# Shaping a helical minibinder against an MI domain

The target was an MI domain-containing protein from Petrosaviidae: MPSAPVTSPTPSQKTTAAPKSNPNELRKKTISLLEEYFHIRMLDEALECVKELQRPEYYPEVVKEAINLALDKGSNFVDPAVKLLEFLYSKKVFTPQDLATGCLLYGSMVDEIAIDLCQ

The starting binder had 75 residues: NEAERLIEKSLKRFEKGDMGAESMEKFAELIKRIAKDKKKREKYLAVIDAMEENADKSKKAYIFGLKIFMLVMLQ

Modelled complex:
């Protein structure tokens, strides 16, 4: 008597790669790594998480999100945010251009909201 | 001193909202020239704090971003 069980749904390996560069996923990963950093304050771990993004063109957005998230959490998170940015700069992960662009992106994001809401 | 003159010129442009990545990179090079002088470092941090306090609503975030950028570069 064959009593082969119905094969349970096997782990099908989704080996066909999804396209990378999902901007929404990249943003979620960035917020996640920053929230963990603000919780644990481990600079080396944050550096590895940033490098694991494998998206150097996104680094200005990481700078912007670090500033934005620090201020959302409160002004006493500014100092840890500066320490992170300085660490990534000192380790040559961020360039001066990444930092400058990210700071400008932060300013422009807030400016757009303030102008729209000042009615 | 020429470095300070150029720093002050940059800050006046930034205060008017004339900020870009290239001008901020030049500003960083100037700030690094005076970063070892504790008095000058403290002077320009105080200038930026005053700029932020006095900025109208639409510019405060830009000045704050500039402050963060300067703090990182002064390390």
């Amino acid at each position: 008597m064959p009593s082969a069980p119905v094969t349970s749904p096997t782990p099908s390996q989704k080996t066909t790669a999804a396209p990378k560069s999902n901007p929404n996923e990249l943003r979620k990963k960035t917020i996640s790594l920053l929230e963990e950093y603000f919780h644990i304050r481990m600079l080396d771990e944050a550096l590895e998480c940033v490098k694991e993004l494998q998206r150097p063109e996104y680094y200005p957005e990481v700078v912007k999100e670090a500033i934005n998230l620090a201020l959302d959490k409160g002004s006493n998170f500014v100092d840890p945010a500066v320490k992170l940015l300085e660490f990534l700069y000192s380790k040559k992960v961020f360039t001066p251009q990444d930092l400058a662009t990210g700071c400008l992106l932060y300013g422009s994001m807030v400016d757009e909201i303030a102008i729209d809401l000042c009615q | 001193n020429e470095a300070e003159r150029l720093i002050e010129k940059s800050l006046k442009r930034f205060e008017k909202g004339d900020m870009g990545a290239e001008s901020m990179e030049k500003f960083a090079e100037l700030i690094k020239r005076i970063a070892k002088d504790k008095k000058k470092r403290e002077k320009y941090l105080a200038v930026i704090d005053a700029m932020e306090e006095n900025a109208d609503k639409s510019k405060k975030a830009y000045i704050f971003g500039l402050k963060i950028f300067m703090l990182v570069m002064l390390q």

The site was a helical surface of the target, running from Ile67 to Ala114. Its hydrophobic residues included Val78, Val82, Leu99 and Leu104, and its polar ones included Glu86, Tyr89, Gln97 and Asp111. The binder met it mainly with helix 4, alongside helix 2.

All structures and binding effects here were predicted from computer models, and none was measured. Each candidate was built from the current lead, the best design up to that point, and compared with it.

## Around helix 2

Versus the starting design, the candidate with M19G, G20F and K32S was probably a much weaker binder. In the loop before helix 2, Phe20 reached target Ala100 and Leu104, while Gly19 gave up Leu104. Ser32, in the helix itself, lost the lysine's hydrogen bond to target Tyr89, presumably for lack of reach.

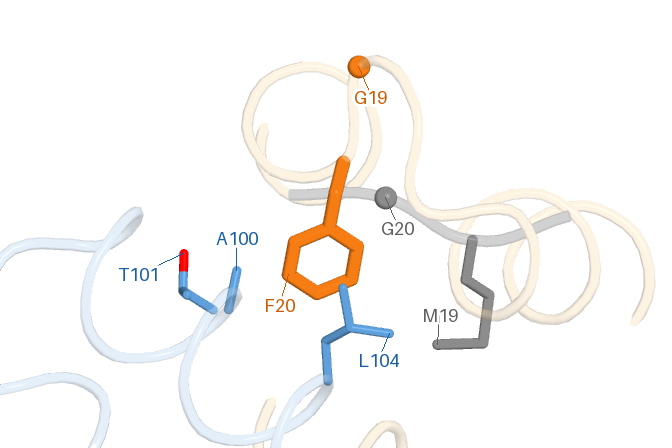
G20F and M19G near target Ala100, Thr101 and Leu104, with old side chains gray, new ones orange and target residues blue. Throughout, dashed lines are the polar contacts of just the one model drawn; the text goes by what most predictions agree on, which may be fewer bonds.

The swaps G20I, G65A and V72E greatly weakened predicted affinity. No reliable pose emerged, so the new contacts were unknown. In helix 4, Val72 had rested on target Leu85, Glu86 and Tyr89, and a glutamate there may have been both partly buried and repelled by Glu86.

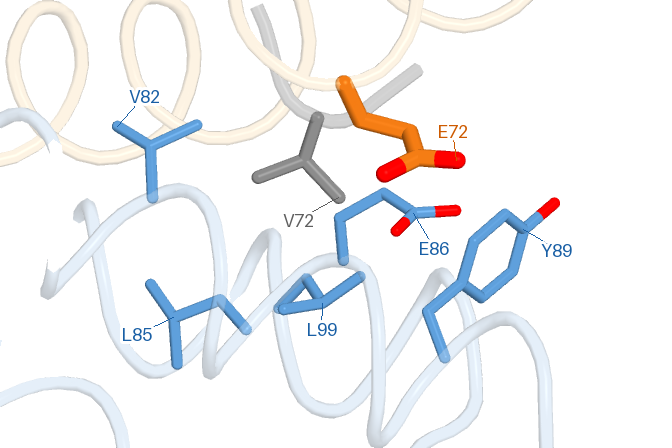
V72E, laid onto the earlier pose, near target Val82, Leu85, Glu86 and Tyr89.

## The start of helix 4 and its neighbors

Introducing K36G, A61L and Y62R raised predicted affinity, and this candidate became the current lead. Arg62 kept the tyrosine's contact with target Gly107 and added a salt bridge to Asp111. Leu61 retained target Val110, reached target Leu71 and formed a backbone hydrogen bond with Tyr106. Loop position 36 made no steady contact either way. Charge pairing and fuller packing plausibly helped, though neither was tested alone.

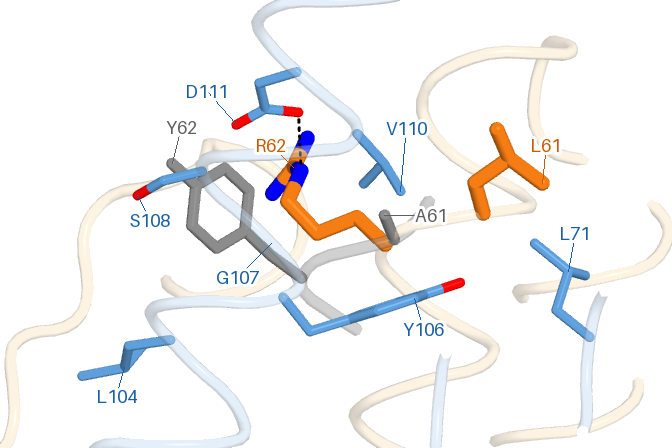
Y62R and A61L near target Leu71, Tyr106, Gly107, Val110 and Asp111.

The binder with A21I, R62H and L71M was expected to bind less avidly than the current lead. Ile21 packed more fully on target Ala100, Thr101 and Leu104, and Met71 added target Val78. However, the shorter, mostly neutral His62 exchanged the Asp111 salt bridge for a hydrogen bond to the backbone of target Gly107, perhaps a poor trade.

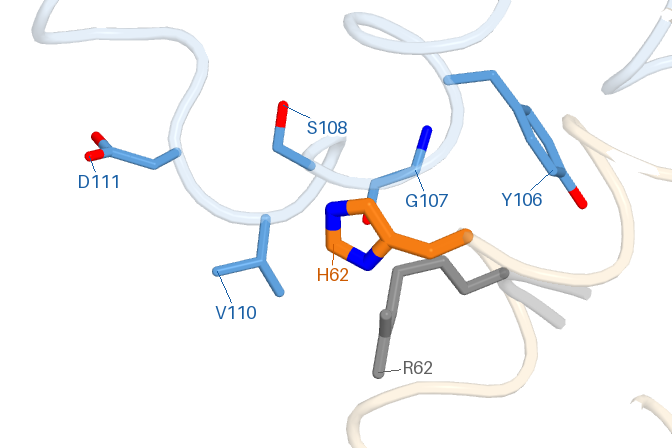
R62H near target Gly107 and Asp111.

Together, A21V, R62K and Q75M were a large predicted loss for binding. Lys62 preserved the salt bridge, and Val21 packed on target Leu104. Met75, at the binder's tip, kept target Glu86 but lost Val82, while binder Lys32 lost its hydrogen bond to Tyr89. These changes did not readily explain so large a drop.

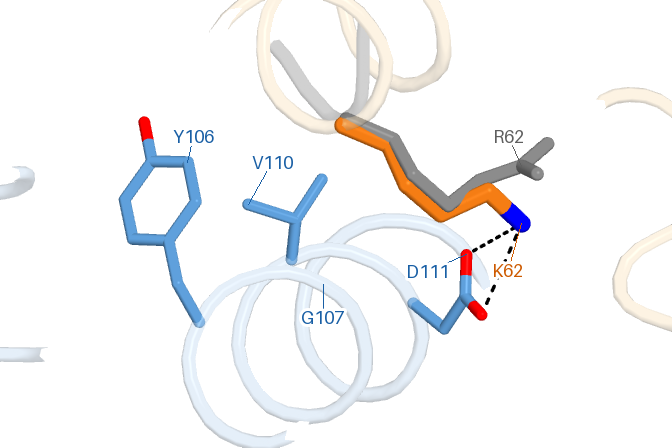
R62K near target Gly107 and Asp111.

There was reason to expect that E25L, I68W and F69Y made binding much weaker. The pose shifted, and Trp68 lay on target Tyr89, Pro96 and Leu99, away from the isoleucine's partners Ile67, Val78 and Val82. Its large ring may not have fitted the original space. Tyr69 kept only target Ala100, and Leu25 lost the glutamate's hydrogen bond to target Gln97.

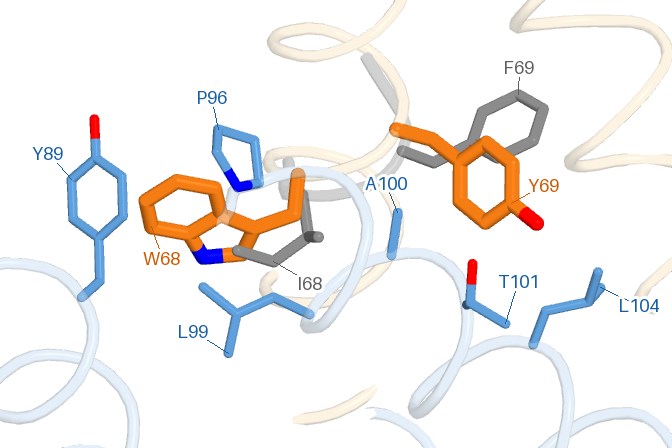
I68W and F69Y near target Tyr89, Pro96, Leu99 and Ala100, with the old binder laid onto the new pose.

Versus the current lead, the S58D and L61I candidate was probably the weaker binder. Position 58 moved from target Ala114 to Val110, and Ile61 lost target Leu71 and the backbone hydrogen bond. Binder Arg62 also lost its salt bridge, possibly because Asp58 brought a competing negative charge nearby.

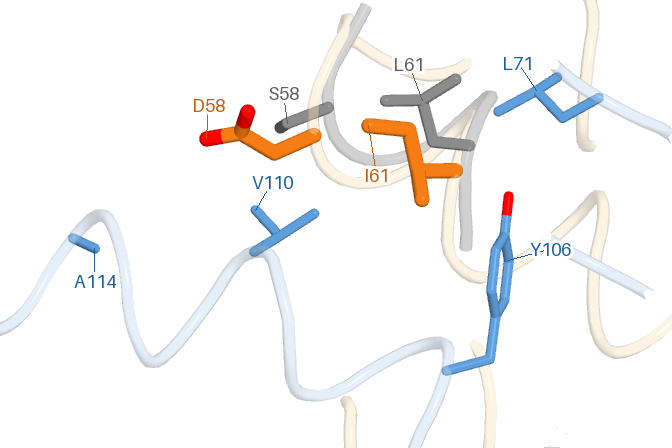
L61I and S58D near target Leu71, Tyr106, Val110 and Ala114.

The pair A21V and L61A improved predicted affinity and was carried forward. Val21, in helix 2, packed on target Thr101 and Leu104, which alanine had only grazed. Ala61 kept just target Val110. The added hydrophobic contact at 21 was a plausible cause, although the same valine had appeared in a much poorer combination.

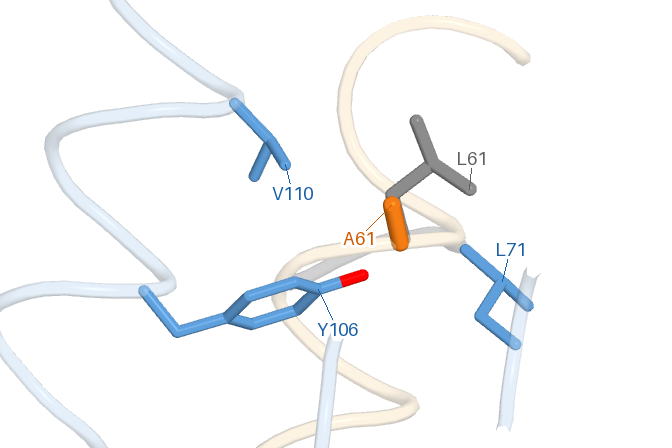
L61A near target Leu71, Tyr106 and Val110.

Introducing E25Q, R62Q and L71H lowered predicted affinity. Gln25 still touched target Gln97 but without the hydrogen bond, and His71 stayed on target Val82. Neutral Gln62 kept target Gly107 but could form no salt bridge, again suggesting that Asp111 favored a positive partner.

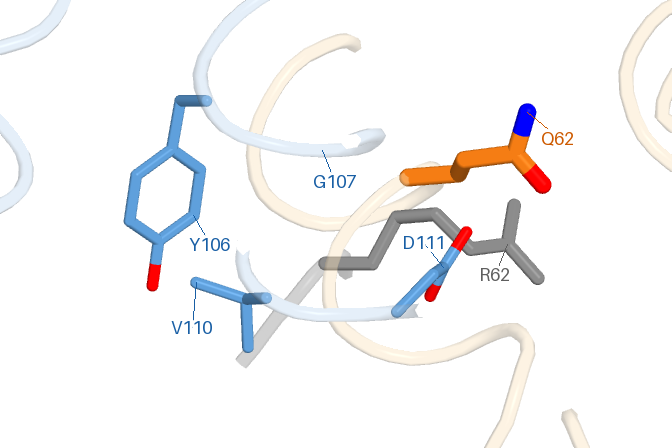
R62Q near target Gly107 and Asp111.

## The middle and end of helix 4

The binder with E25Y, F69V and L71Y was expected to bind far less avidly than the current lead. Tyr25 lay on target Pro96 and Gln97, and Tyr71 remained on Val82. Phe69 had packed against target Leu99, Ala100 and Cys103, whereas the small valine scarcely reached them, probably leaving that patch underfilled.

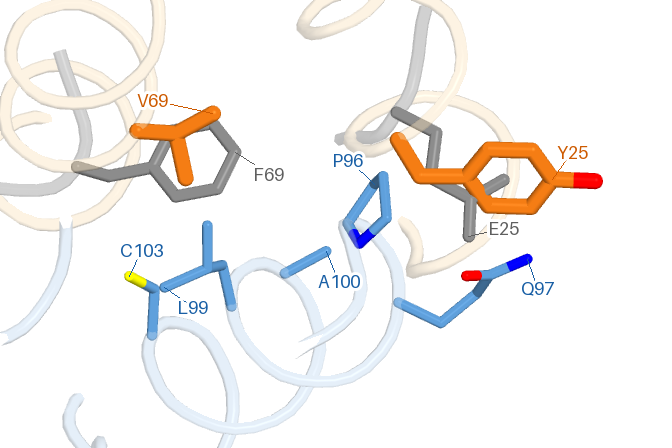
F69V and E25Y near target Pro96, Gln97, Leu99, Ala100 and Cys103.

The combination I68Q, V72W and Q75R was a large predicted loss for binding. Trp72 extended to target Leu99 and Cys103, and Arg75 formed a salt bridge with target Glu86. Yet polar Gln68 lost target Ile67 and Val78, and binder Lys32 lost its hydrogen bond. The new contacts apparently could not make up for the disturbed packing.

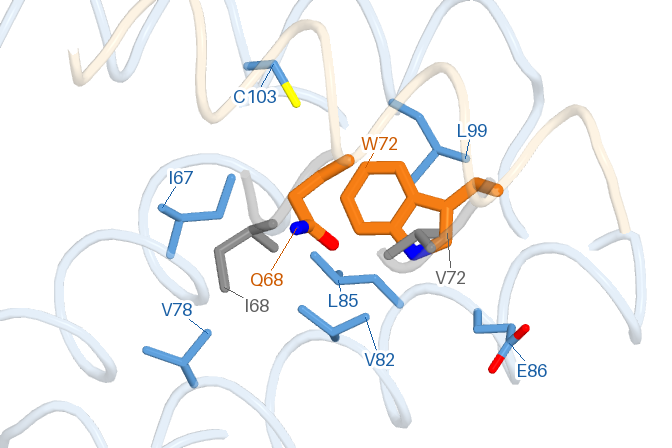
V72W and I68Q near target Ile67, Val78, Val82, Leu85, Glu86, Leu99 and Cys103.

There was reason to expect that F69Y and Q75L made binding weaker. Tyr69 touched the same residues as phenylalanine, but its hydroxyl may have been unwelcome on that nonpolar patch. Leu75 lost target Val82, and binder Val21 and Met24 slipped from target Leu104 and Cys103, respectively.

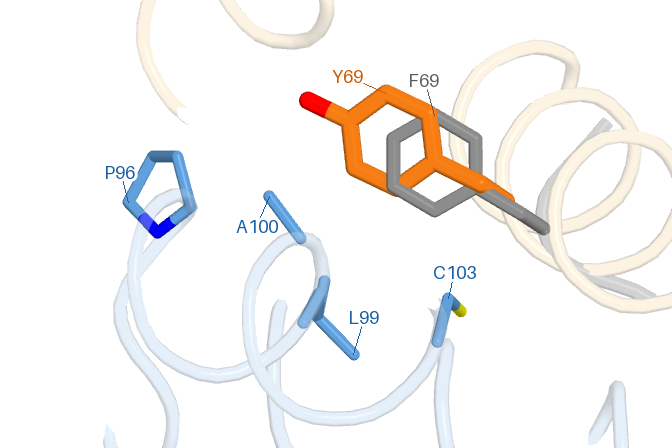
F69Y near target Leu99, Ala100 and Cys103.

Versus the current lead, the candidate with F14L, F69M and V72W was probably a much weaker binder. Its pose was too uncertain to interpret. Phe14, in helix 1, had only brushed target Leu104, so removing the ring at 69 or adding bulk at 72 seemed likelier causes, though an effect on folding remained possible.

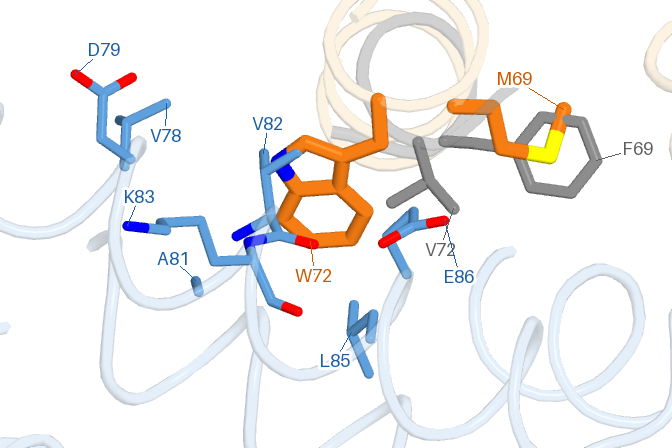
V72W and F69M, laid onto the earlier pose, with target Val82, Leu85 and Glu86.

The swaps A61M and L71D weakened predicted affinity. Met61 added packing on target Tyr106. Asp71 still touched target Val82, but binder Ile68 lost Val78 and binder Gln75 lost Val82. A short acidic side chain may have suited this hydrophobic edge poorly, with target Asp79 and Glu86 flanking it.

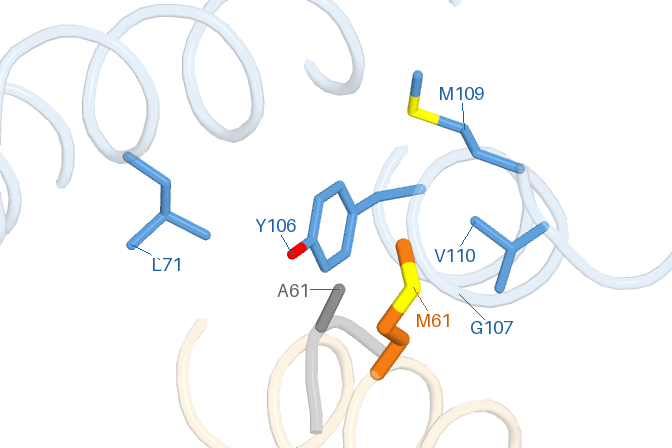
A61M near target Leu71, Tyr106 and Val110.

Introducing K32G and F69Y sharply lowered predicted affinity. Tyr69 again kept the phenylalanine's partners, while Gly32 lost all steady contact with target Tyr89 and may have loosened helix 2. The drop exceeded that of F69Y with Q75L, hinting that Lys32 mattered.

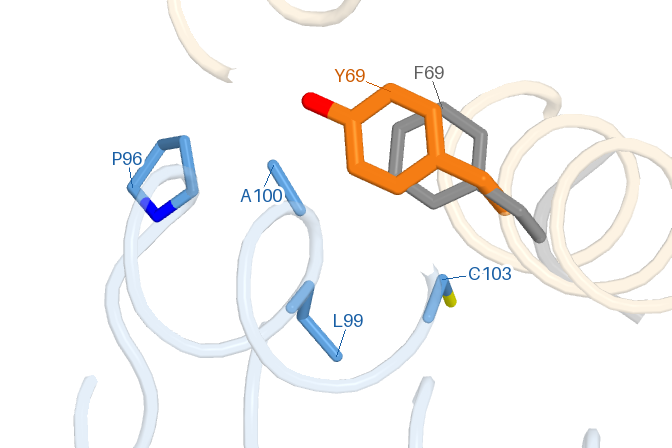
F69Y beside target Pro96, Leu99, Ala100 and Cys103.

## Helices 2 and 4 together

The binder with F14Q, V21E and F69L was expected to bind far less avidly than the current lead. Leu69 retained the phenylalanine's partners and Gln14 touched target Leu104, but Glu21 left Thr101 and Leu104. The pose shifted, and hydrogen bonds to target Gln97 and Tyr89 disappeared. A charge at 21 was probably ill suited to the surface around Leu104.

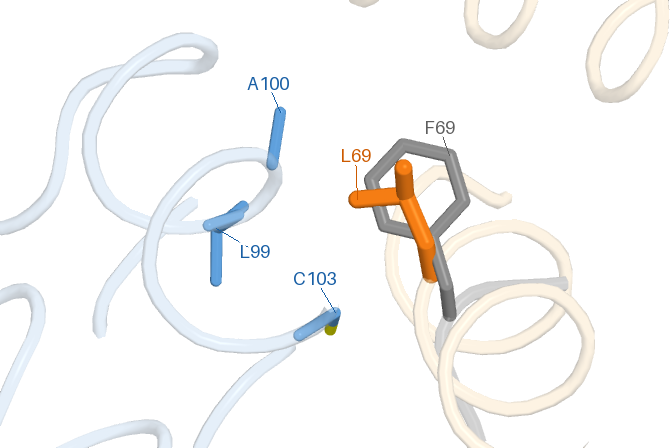
F69L near target Leu99, Ala100 and Cys103.

The set E25V, A61L and L71K was a predicted gain for binding and became the current lead. Val25 traded a hydrogen bond for packing on both target Pro96 and Gln97. Leu61 regained target Leu71 and the backbone hydrogen bond with Tyr106. Lys71 spanned target Val78 and Val82, presumably with its hydrocarbon stem. Methionine had reached the same pair in a poorer candidate, so lysine's charge may have mattered, but no swap could be credited alone.

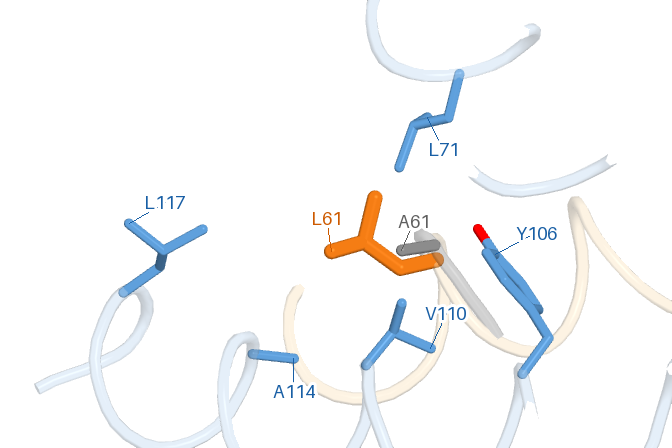
A61L near target Leu71, Tyr106 and Val110.

There was reason to expect that L61V, F64Y and F69E made binding much weaker. No dependable pose was found. Phe64 had covered target Ile67, Ala70, Leu71 and Val78, so a hydroxyl there and a charge at 69 probably put polar groups against two hydrophobic patches.

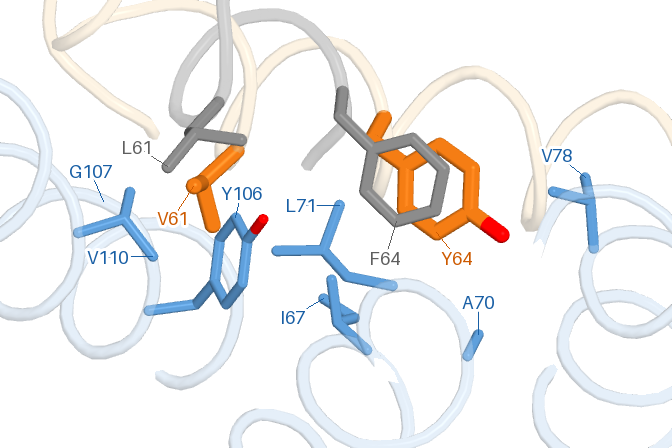
F64Y and L61V, laid onto the earlier pose, near target Ile67, Ala70, Leu71, Val78 and Val110.

## The interface as a whole

The best design carried A21V, E25V, K36G, A61L, Y62R and L71K. It was predicted to bind far better than the start, with a confidently modelled interface.

Its sequence was: NEAERLIEKSLKRFEKGDMGVESMVKFAELIKRIAGDKKKREKYLAVIDAMEENADKSKKLRIFGLKIFMKVMLQ

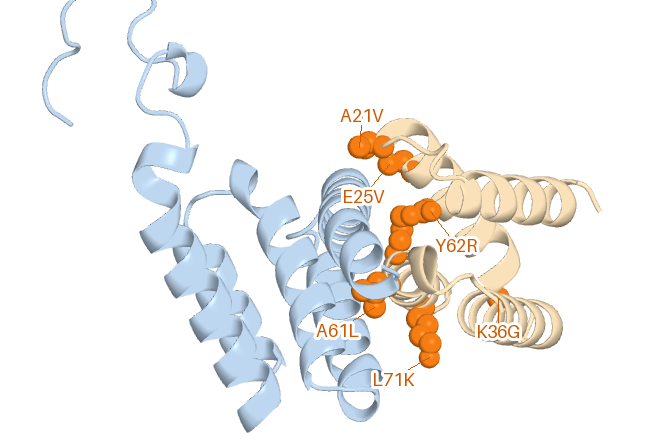
The final complex, with the target pale blue, the binder pale orange and side chains that differ from the start as orange spheres.

The predictions favored a hydrophobic face on binder helix 4: Phe64 and Ile68 against the target patch around Ile67 and Val78, Phe69 against Leu99, Ala100 and Cys103, and a compact Val72 against Val82, Leu85 and Glu86. On helix 2, they favored valines at 21 and 25, with Met24 packing on target Ala100, Cys103 and Leu104.

Around this core, they favored binder Arg62 paired with target Asp111, Lys32 hydrogen-bonded to target Tyr89, and Lys71 and Gln75 beside target Val82. Both leucine and alanine at 61 appeared in improved designs.

Because swaps came in groups, the warnings were tentative. The predictions disfavored candidates that replaced Phe69, put tryptophan at 68 or 72, brought polar groups into the hydrophobic face, or removed the positive side chain at 32 or 62.